User: The target is the flagellar assembly factor FliW from Aneurinibacillus. How can a nanobody grip a site made largely of loops, where greasy side chains lie beside charged ones?

Target sequence: MMRTLQTSLFGEITYSTEEIYVFEEGIPGFSNLKEFIFLKVEDSPFTVMHAVAEDTYFFLIDPFERYGKYEFSLNQSAREKLGAEKREDILCYAIVVLREPLMDSTANLSAPIIINRETRRGLQFILEQSPYSVRTPLFRVEKTAEQEAEKR

Starting nanobody: QVQLVESGGGLVQAGGSLRLSCAASGFTGSILSMRWYRQAPGKEREWVAAISVFDGKTYYADSVKGRFTISRDNAKNTVYLQMNSLKPEDTAVYYCNVRVLYLPSGIYDYWGQGTQVTVSA

Here is the predicted structure of the unmutated complex.
Amino acid sequence: MMRTLQTSLFGEITYSTEEIYVFEEGIPGFSNLKEFIFLKVEDSPFTVMHAVAEDTYFFLIDPFERYGKYEFSLNQSAREKLGAEKREDILCYAIVVLREPLMDSTANLSAPIIINRETRRGLQFILEQSPYSVRTPLFRVEKTAEQEAEKR
Amino acid sequence: QVQLVESGGGLVQAGGSLRLSCAASGFTGSILSMRWYRQAPGKEREWVAAISVFDGKTYYADSVKGRFTISRDNAKNTVYLQMNSLKPEDTAVYYCNVRVLYLPSGIYDYWGQGTQVTVSA
Repeated sequence: MMRTLQTSLFGEITYSTEEIYVFEEGIPGFSNLKEFIFLKVEDSPFTVMHAVAEDTYFFLIDPFERYGKYEFSLNQSAREKLGAEKREDILCYAIVVLREPLMDSTANLSAPIIINRETRRGLQFILEQSPYSVRTPLFRVEKTAEQEAEKR
Repeated sequence: QVQLVESGGGLVQAGGSLRLSCAASGFTGSILSMRWYRQAPGKEREWVAAISVFDGKTYYADSVKGRFTISRDNAKNTVYLQMNSLKPEDTAVYYCNVRVLYLPSGIYDYWGQGTQVTVSA
């Protein structure tokens, strides 16, 4: 069944109800939002998880692509909530906060978004006692003299 | 005031090369990607190539892969399309497109006026 959603990011969009992911407990701070669709931003590394009930959304990136040493294990409770049978059905994203200038943007590596594409379930999994930050730089900010001169 | 200025189009014989450029200015949002499209007479506009500003990855339509190269100059907000081994079917008006993010307003596409590329047999 096809539905229409009014979004500030994309204008009016059409989506199938089969694309809906259910976050039974919502997202921390947004517990009332339980149904989301995942929309790729073409020609970029971003995905948007967009609520279906209102114009609320989060930018996402693949943290394993961006941060080569990123790793964690799902606990049994999370696996059960996701209905996790096969590892290949599990997708992981980090919420990003895009800033102006874009170089100041950050990713939340301490609380990834986890979905199961087979069961269409999702949750935000909080990594207890991990070395990862909620405000990890999305871009390398280290500059060389050559890079500074080229910008001038 | 957003401006996109394409240049580098023209007439060229098959097998030849052209380099298109598009200079982008006048926006306050964050550029997400810079792209090239083309439209031949009587046909729909089609995507040709894209470059992601975020990570520099490039993408190509199958019809141009291996012949065209997209690149950009970060310092000048200018995107280029190097077109090699041109064919008569590459004849089209080529459009620059810049996708810009304005928070919280949304994602917007900006289009240039186009530059004509004509490839003679």

Expert: It has to cover nonpolar surface without stranding charges away from water or a partner. All structures and outcomes here are computed, and none has been tested experimentally. Numbering runs sequentially along each chain, with no antibody scheme.

User: The binder's Leu103, in CDR3, rests against the target's Leu98. Does the L103F variant bind more or less avidly than the starting design?

Expert: Less avidly, by prediction. No reliable pose emerges, so the starting design stays. A rigid aromatic ring may fit poorly where branched leucine sits.

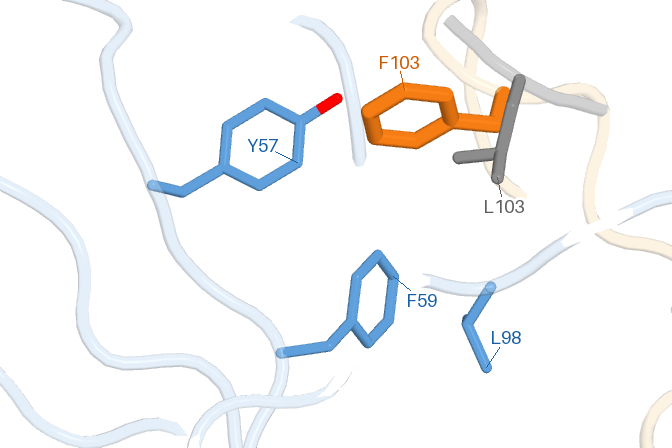
L103F near the target's Tyr57, Phe59 and Leu98, with the old side chain gray, the new one orange and target residues blue. Only one of the repeated predictions is pictured each time, with dashes for its possible hydrogen bonds; only those that persist from model to model count as bonds in the text.

User: Consider F54V in CDR2. The binder's Phe54 contacts the target's Pro45, Phe46, Arg66, Leu138 and Phe139. Does the replacement raise, lower or preserve binding?

Expert: It raises predicted binding, and this becomes the running best. Valine keeps Pro45, Phe46 and Phe139, and the binder's Asp55 now meets Pro45. Perhaps a compact side chain lets the loop settle better, despite reaching fewer residues.

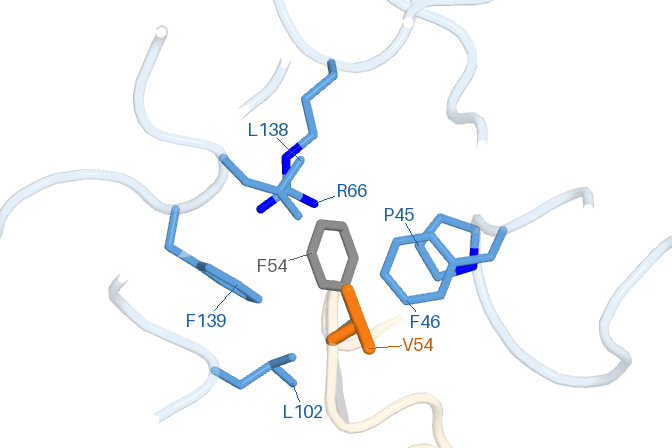
F54V with the target's Pro45, Phe46, Arg66, Leu138 and Phe139.

User: Identify the impact of I31L in CDR1, where the binder's Ile31 only grazes the target's Leu102.

Expert: Predicted binding is about the same, so the running best stands. Leucine finds no lasting contact, and the binder's Ser30 loses its contact with Leu102. Position 31 seems peripheral.

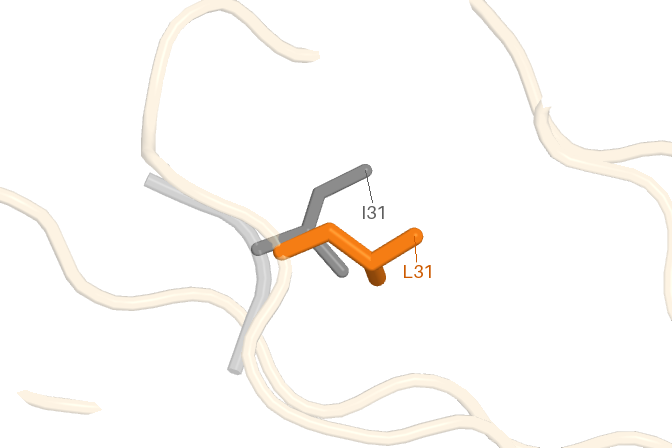
I31L, with no target residue close enough to draw.

User: Should I worry about S52Y+G106Y+I107V? The binder's Ser52 brushes the target's Asp43, Ser44 and Pro45, and Gly106 brushes its Ser8 and Leu9. Binder Ile107 hydrogen-bonds to Leu9, backbone to backbone, and touches the target's Phe10.

Expert: Yes, binding is predicted to worsen greatly, with no dependable pose. Two tyrosines in place of tiny residues could crowd the interface, though the three effects cannot be separated.

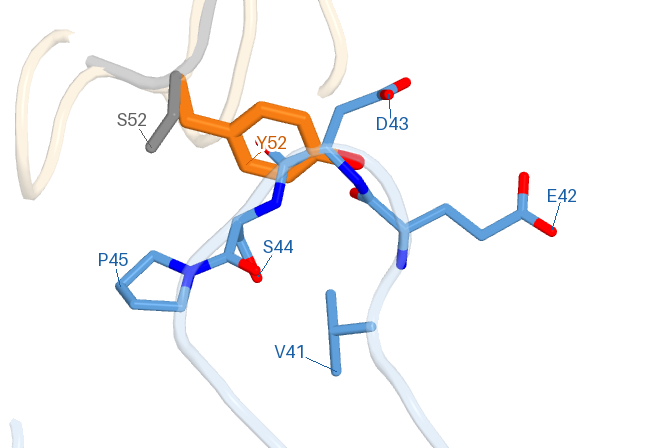
S52Y, laid onto the earlier design's pose, with target residues Val41 through Pro45.

User: In CDR2, Asp55 lies against the target's Pro45, and Tyr59 against its Asp43. Is D55N+Y59E more or less avid than the running best?

Expert: Far less avid in the prediction, and it has no convincing placement. Glutamate removes a ring and brings negative charge toward Asp43, a plausible cause, but Asn55 may contribute.

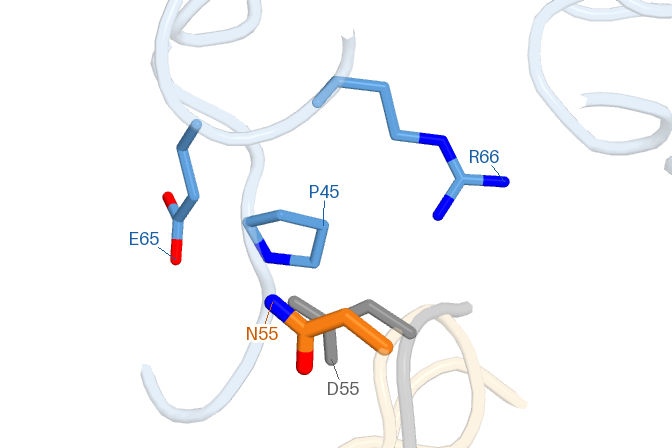
D55N beside the target's Pro45, Glu65 and Arg66.

User: Consider R35E+S52V. The binder's Arg35, in CDR1, forms a salt bridge with the target's Asp43, which Ser52 also skims. Which way does binding move?

Expert: Sharply down, as modelled, and the pose becomes uncertain. Reversing the charge would turn attraction to Asp43 into repulsion, while valine might crowd the same target loop.

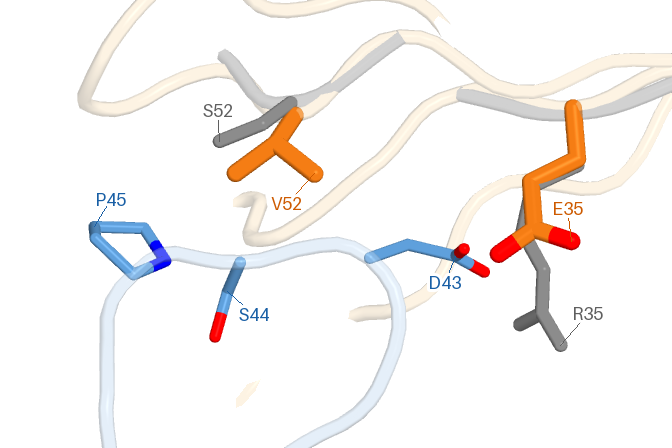
R35E+S52V, laid onto the earlier design's pose, near the target's Asp43, Ser44 and Pro45.

User: Identify the impact of S30I+K57V+S105R. Binder Ser30 hydrogen-bonds to the target's Glu100 and touches its Leu102. Binder Lys57 pairs with the target's Glu65, and binder Ser105 grazes its Ser8.

Expert: Computed binding strength increases, and all three carry forward. Ile30 leans on Leu102 without the hydrogen bond, Val57 has no regular partner, and Arg105 still only grazes Ser8. Better nonpolar packing at position 30 could explain it, though no replacement is isolated. The Glu65 salt bridge appears dispensable.

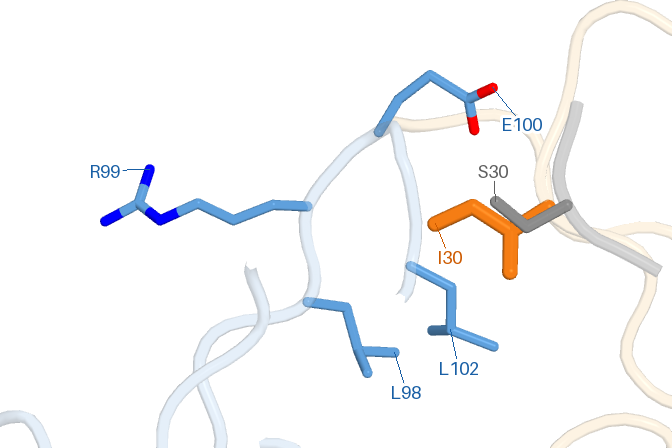
S30I among the target's Leu98, Arg99, Glu100 and Leu102.

User: Might Y59H+G106S wreck binding? The binder's Tyr59 covers the target's Asp43, and Gly106 lightly meets its Ser8 and Leu9.

Expert: Yes, a large loss is predicted. Histidine hardly reaches Asp43, and serine's contacts remain faint, although the binder's Pro104 gains a backbone hydrogen bond to the target's Tyr57. Losing tyrosine's coverage or glycine's flexibility may outweigh that bond.

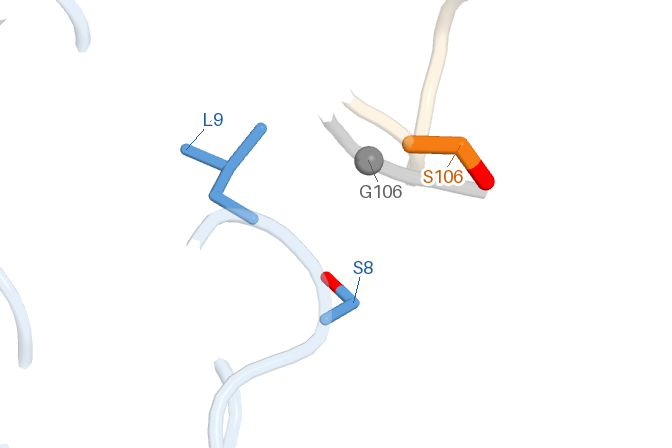
G106S next to the target's Ser8 and Leu9.

User: In CDR3, Val100 has no consistent target contact, while Pro104 just reaches the target's Ser8 and Tyr57. Does V100I+P104G bind more or less avidly than the running best?

Expert: More avidly, by prediction, making it the new running best. Neither new residue holds the target, but the binder's Leu103 adds contacts with the target's Arg99 and Glu100. The pair may act indirectly, reshaping CDR3 so that leucine seats better.

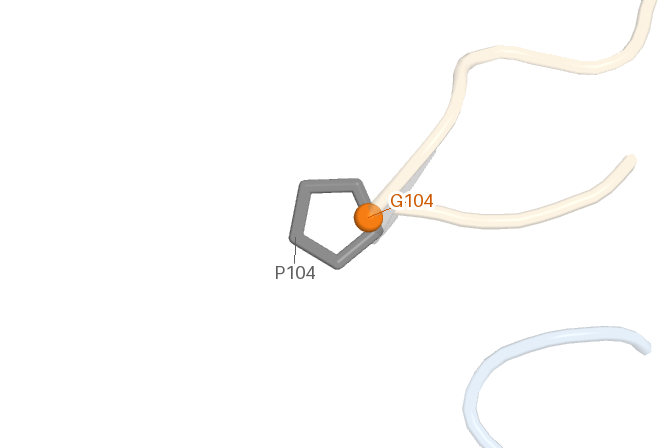
P104G, with no target residue near enough to show.

User: Consider V54F+D55E+I100A. Binder Val54 touches the target's Pro45, Phe46 and Phe139, Asp55 touches Pro45, and binder Ile100 has no steady partner. Does binding rise, fall or hold?

Expert: It is predicted to fall. Phe54 adds the target's Ile61, Arg66 and Leu138, and binder Val53 gains the target's Phe46, Leu102 and Phe139. Glu55 loses Pro45, and Ala100 stays out of contact. Extra contacts need not mean a better fit, and any of the three could be responsible.

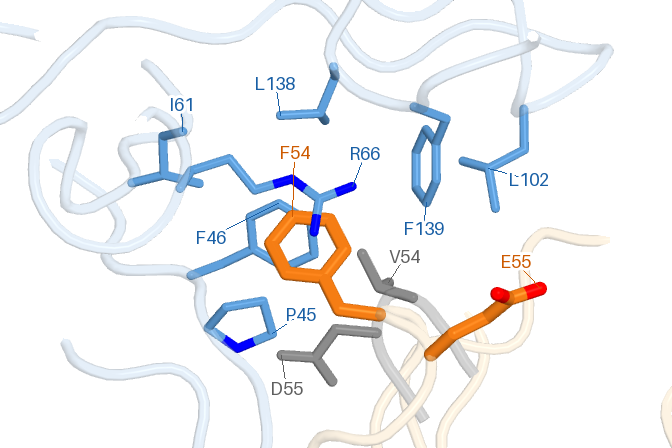
V54F+D55E with the target's Pro45, Phe46, Ile61, Arg66, Leu138 and Phe139.

User: Identify the impact of L103R, given that the binder's Leu103 nestles against the target's Leu98, Arg99 and Glu100.

Expert: Modelled binding strength decreases. Arginine hydrogen-bonds to the backbone of Leu98 but gives up leucine's packing. With phenylalanine also losing, this spot seems to prefer leucine's shape as well as its greasiness.

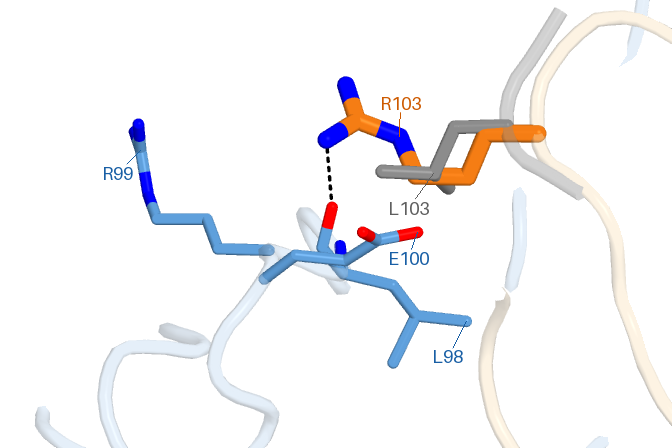
L103R alongside the target's Leu98, Arg99 and Glu100.

User: Is G29S+A50G+D55S cause for worry? Binder Gly29 skims the target's Glu100, Ala50 abuts its Asp43, and Asp55 rests on its Pro45.

Expert: Yes, predicted binding is much worse. Ser29 and Ser55 keep similar contacts, while Gly50 no longer holds Asp43. Removing alanine's methyl may leave a gap or loosen the backbone, but the other replacements could matter too.

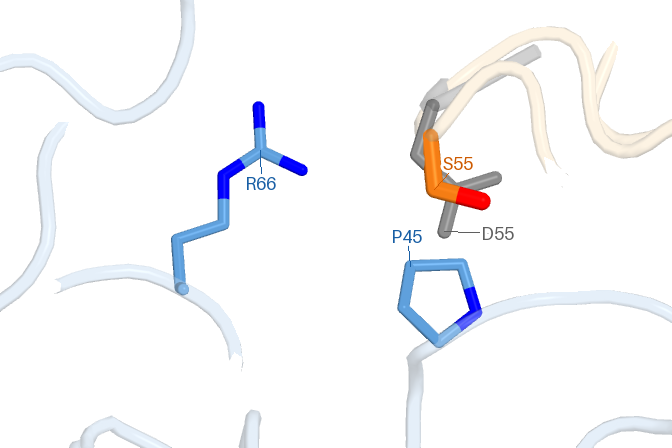
D55S near the target's Pro45 and Arg66.

User: The binder's Leu32, in CDR1, meets the target's Phe46, and Tyr59 meets its Asp43. Is L32Y+Y59D more or less avid than the running best?

Expert: Less avid, as computed. Tyr32 contacts the target's Val41 and Ser44 instead of Phe46, while Asp59 and binder Ala50 lose Asp43. The binder's Ser33 gains a hydrogen bond to Asp43, and Ser52 one to its backbone. These apparently cannot repay the lost packing or the added negative charge nearby.

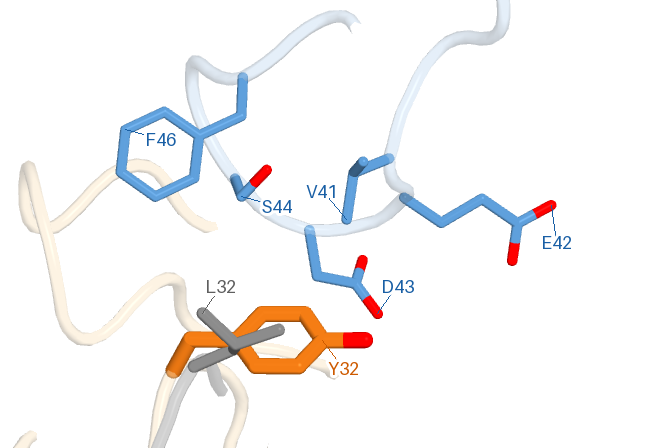
L32Y with the target's Val41, Asp43, Ser44 and Phe46.

User: Consider I30T+S52A+L103W. Binder Ile30 contacts the target's Glu100 and Leu102, Ser52 brushes its Asp43 through Pro45, and Leu103 spans its Leu98 through Glu100. What happens to binding?

Expert: It drops steeply in the prediction, leaving no trustworthy pose. Tryptophan may repeat phenylalanine's difficulty at 103, though the changes at 30 and 52 prevent firm attribution.

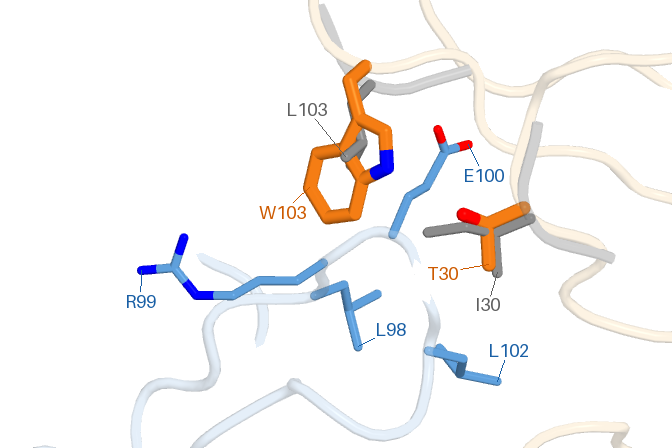
I30T+L103W around the target's Leu98, Arg99, Glu100 and Leu102.

User: Identify the impact of Y59P+L103M. The binder's Tyr59 sits against the target's Asp43, and Leu103 against its Leu98, Arg99 and Glu100.

Expert: Expected binding strength decreases greatly. Proline scarcely reaches Asp43, and methionine keeps only Leu98. Both patches lose coverage, and proline may also distort the binder's strand.

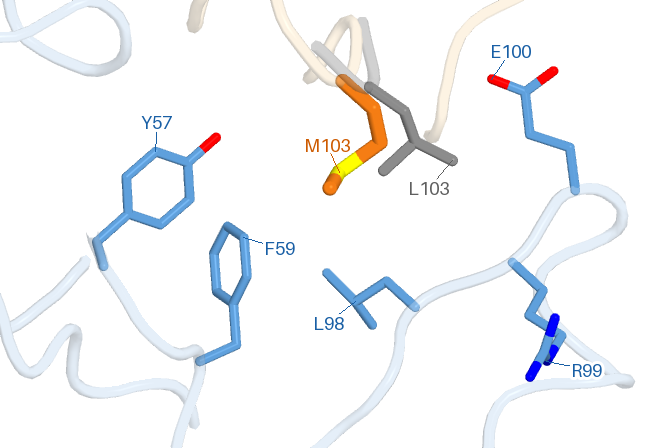
L103M with the target's Tyr57, Phe59, Leu98, Arg99 and Glu100.

User: Should R99I worry me? The binder's own Arg99, in CDR3, makes only glancing contact with the target's Glu42.

Expert: Yes, binding is predicted to be far worse. Isoleucine makes no lasting target contact, but so small a change in contacts hardly explains the loss. Arginine may attract the acidic Glu42 and Asp43 from a distance, or support CDR3's shape.

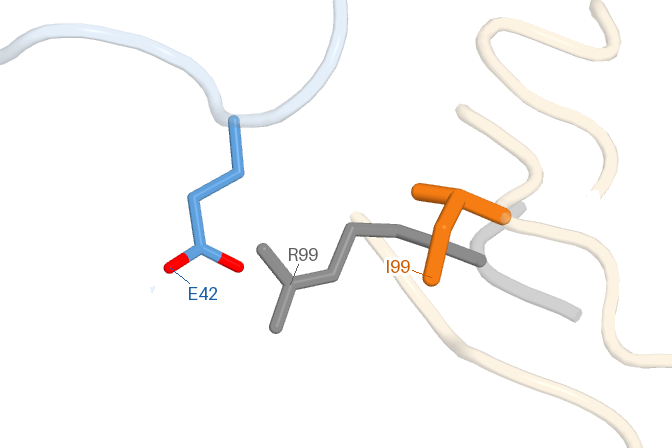
R99I near the target's Glu42.

User: Binder Ala50 touches the target's Asp43, and Leu101, in CDR3, lies on the target's Phe59. Does A50G+L101S bind more or less avidly than the running best?

Expert: Much less avidly, by prediction, with no well-defined pose. Both replacements strip away nonpolar surface, and small, polar serine is unlikely to cover an aromatic ring as leucine does. Their shares remain unknown.

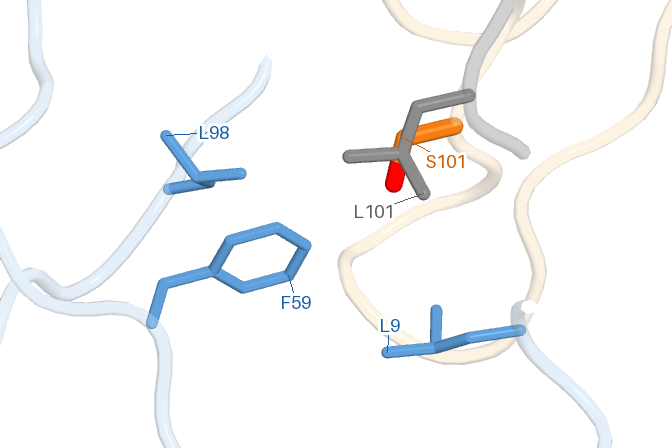
L101S with the target's Leu9, Phe59 and Leu98.

User: Consider V54F alone, where the binder's Val54 contacts the target's Pro45, Phe46 and Phe139. Does it raise, lower or preserve binding?

Expert: It lowers predicted binding. Phenylalanine keeps those partners and regains the target's Arg66 and Leu138, so lost contacts are no explanation. Valine wins in both directions of this exchange, suggesting that compact shape matters more than reach.

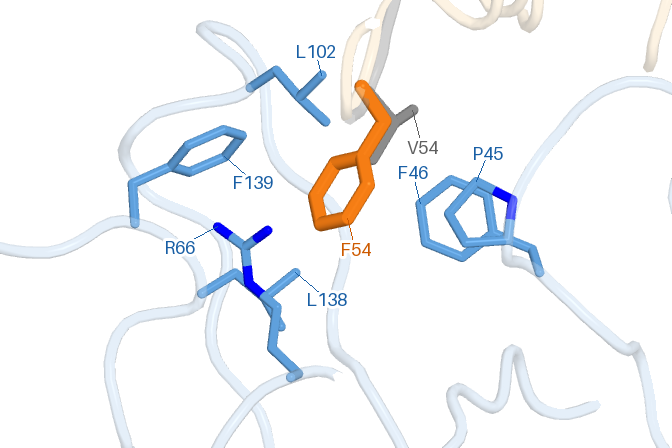
V54F among the target's Pro45, Phe46, Arg66, Leu138 and Phe139.

User: Which design is best overall?

Expert: The one carrying S30I+F54V+K57V+V100I+P104G+S105R. It is predicted to bind far better than the start, with moderate confidence in its interface.

Final nanobody: QVQLVESGGGLVQAGGSLRLSCAASGFTGIILSMRWYRQAPGKEREWVAAISVVDGVTYYADSVKGRFTISRDNAKNTVYLQMNSLKPEDTAVYYCNVRILYLGRGIYDYWGQGTQVTVSA

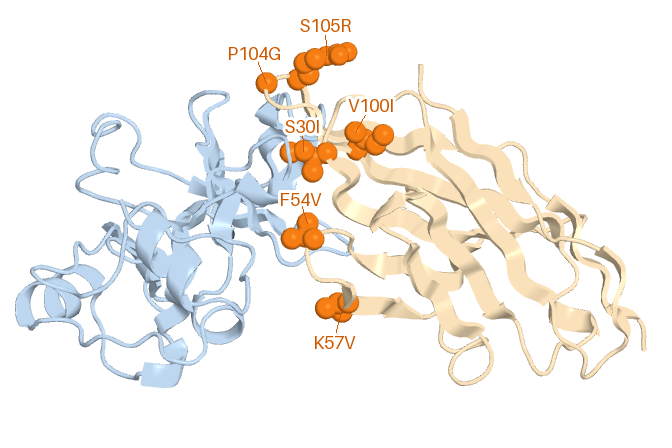
The whole final complex, with the target pale blue, the binder pale orange and side chains that differ from the start as orange spheres.

User: What does this target want from a binder?

Expert: The predictions favor aliphatic side chains on its nonpolar patches. Single replacements support binder Val54 against the target's Pro45, Phe46 and Phe139, and binder Leu103 against its Leu98 through Glu100. With less direct evidence, they favor binder Ile30 on the target's Leu102, Leu32 on its Phe46 and Leu101 on its Phe59. Binder Ile107 adds a backbone hydrogen bond to the target's Leu9, and binder Ile100 with Gly104 seems to help position CDR3.

Around the target's acidic loop, they favor positive charge and close packing: binder Arg35 pairs with Asp43, flanked by binder Ser33, Ala50 and Tyr59, while binder Arg99 lies near Glu42. Binder Asp55 rests on the target's Pro45.

They disfavor phenylalanine at 54, aromatics or arginine at 103, and exchanging the binder's Arg99 for isoleucine. Variants that bring acids toward Asp43, or replace binder Ala50, Ser52, Asp55, Tyr59 or Gly106, also fare worse, though always with other replacements present.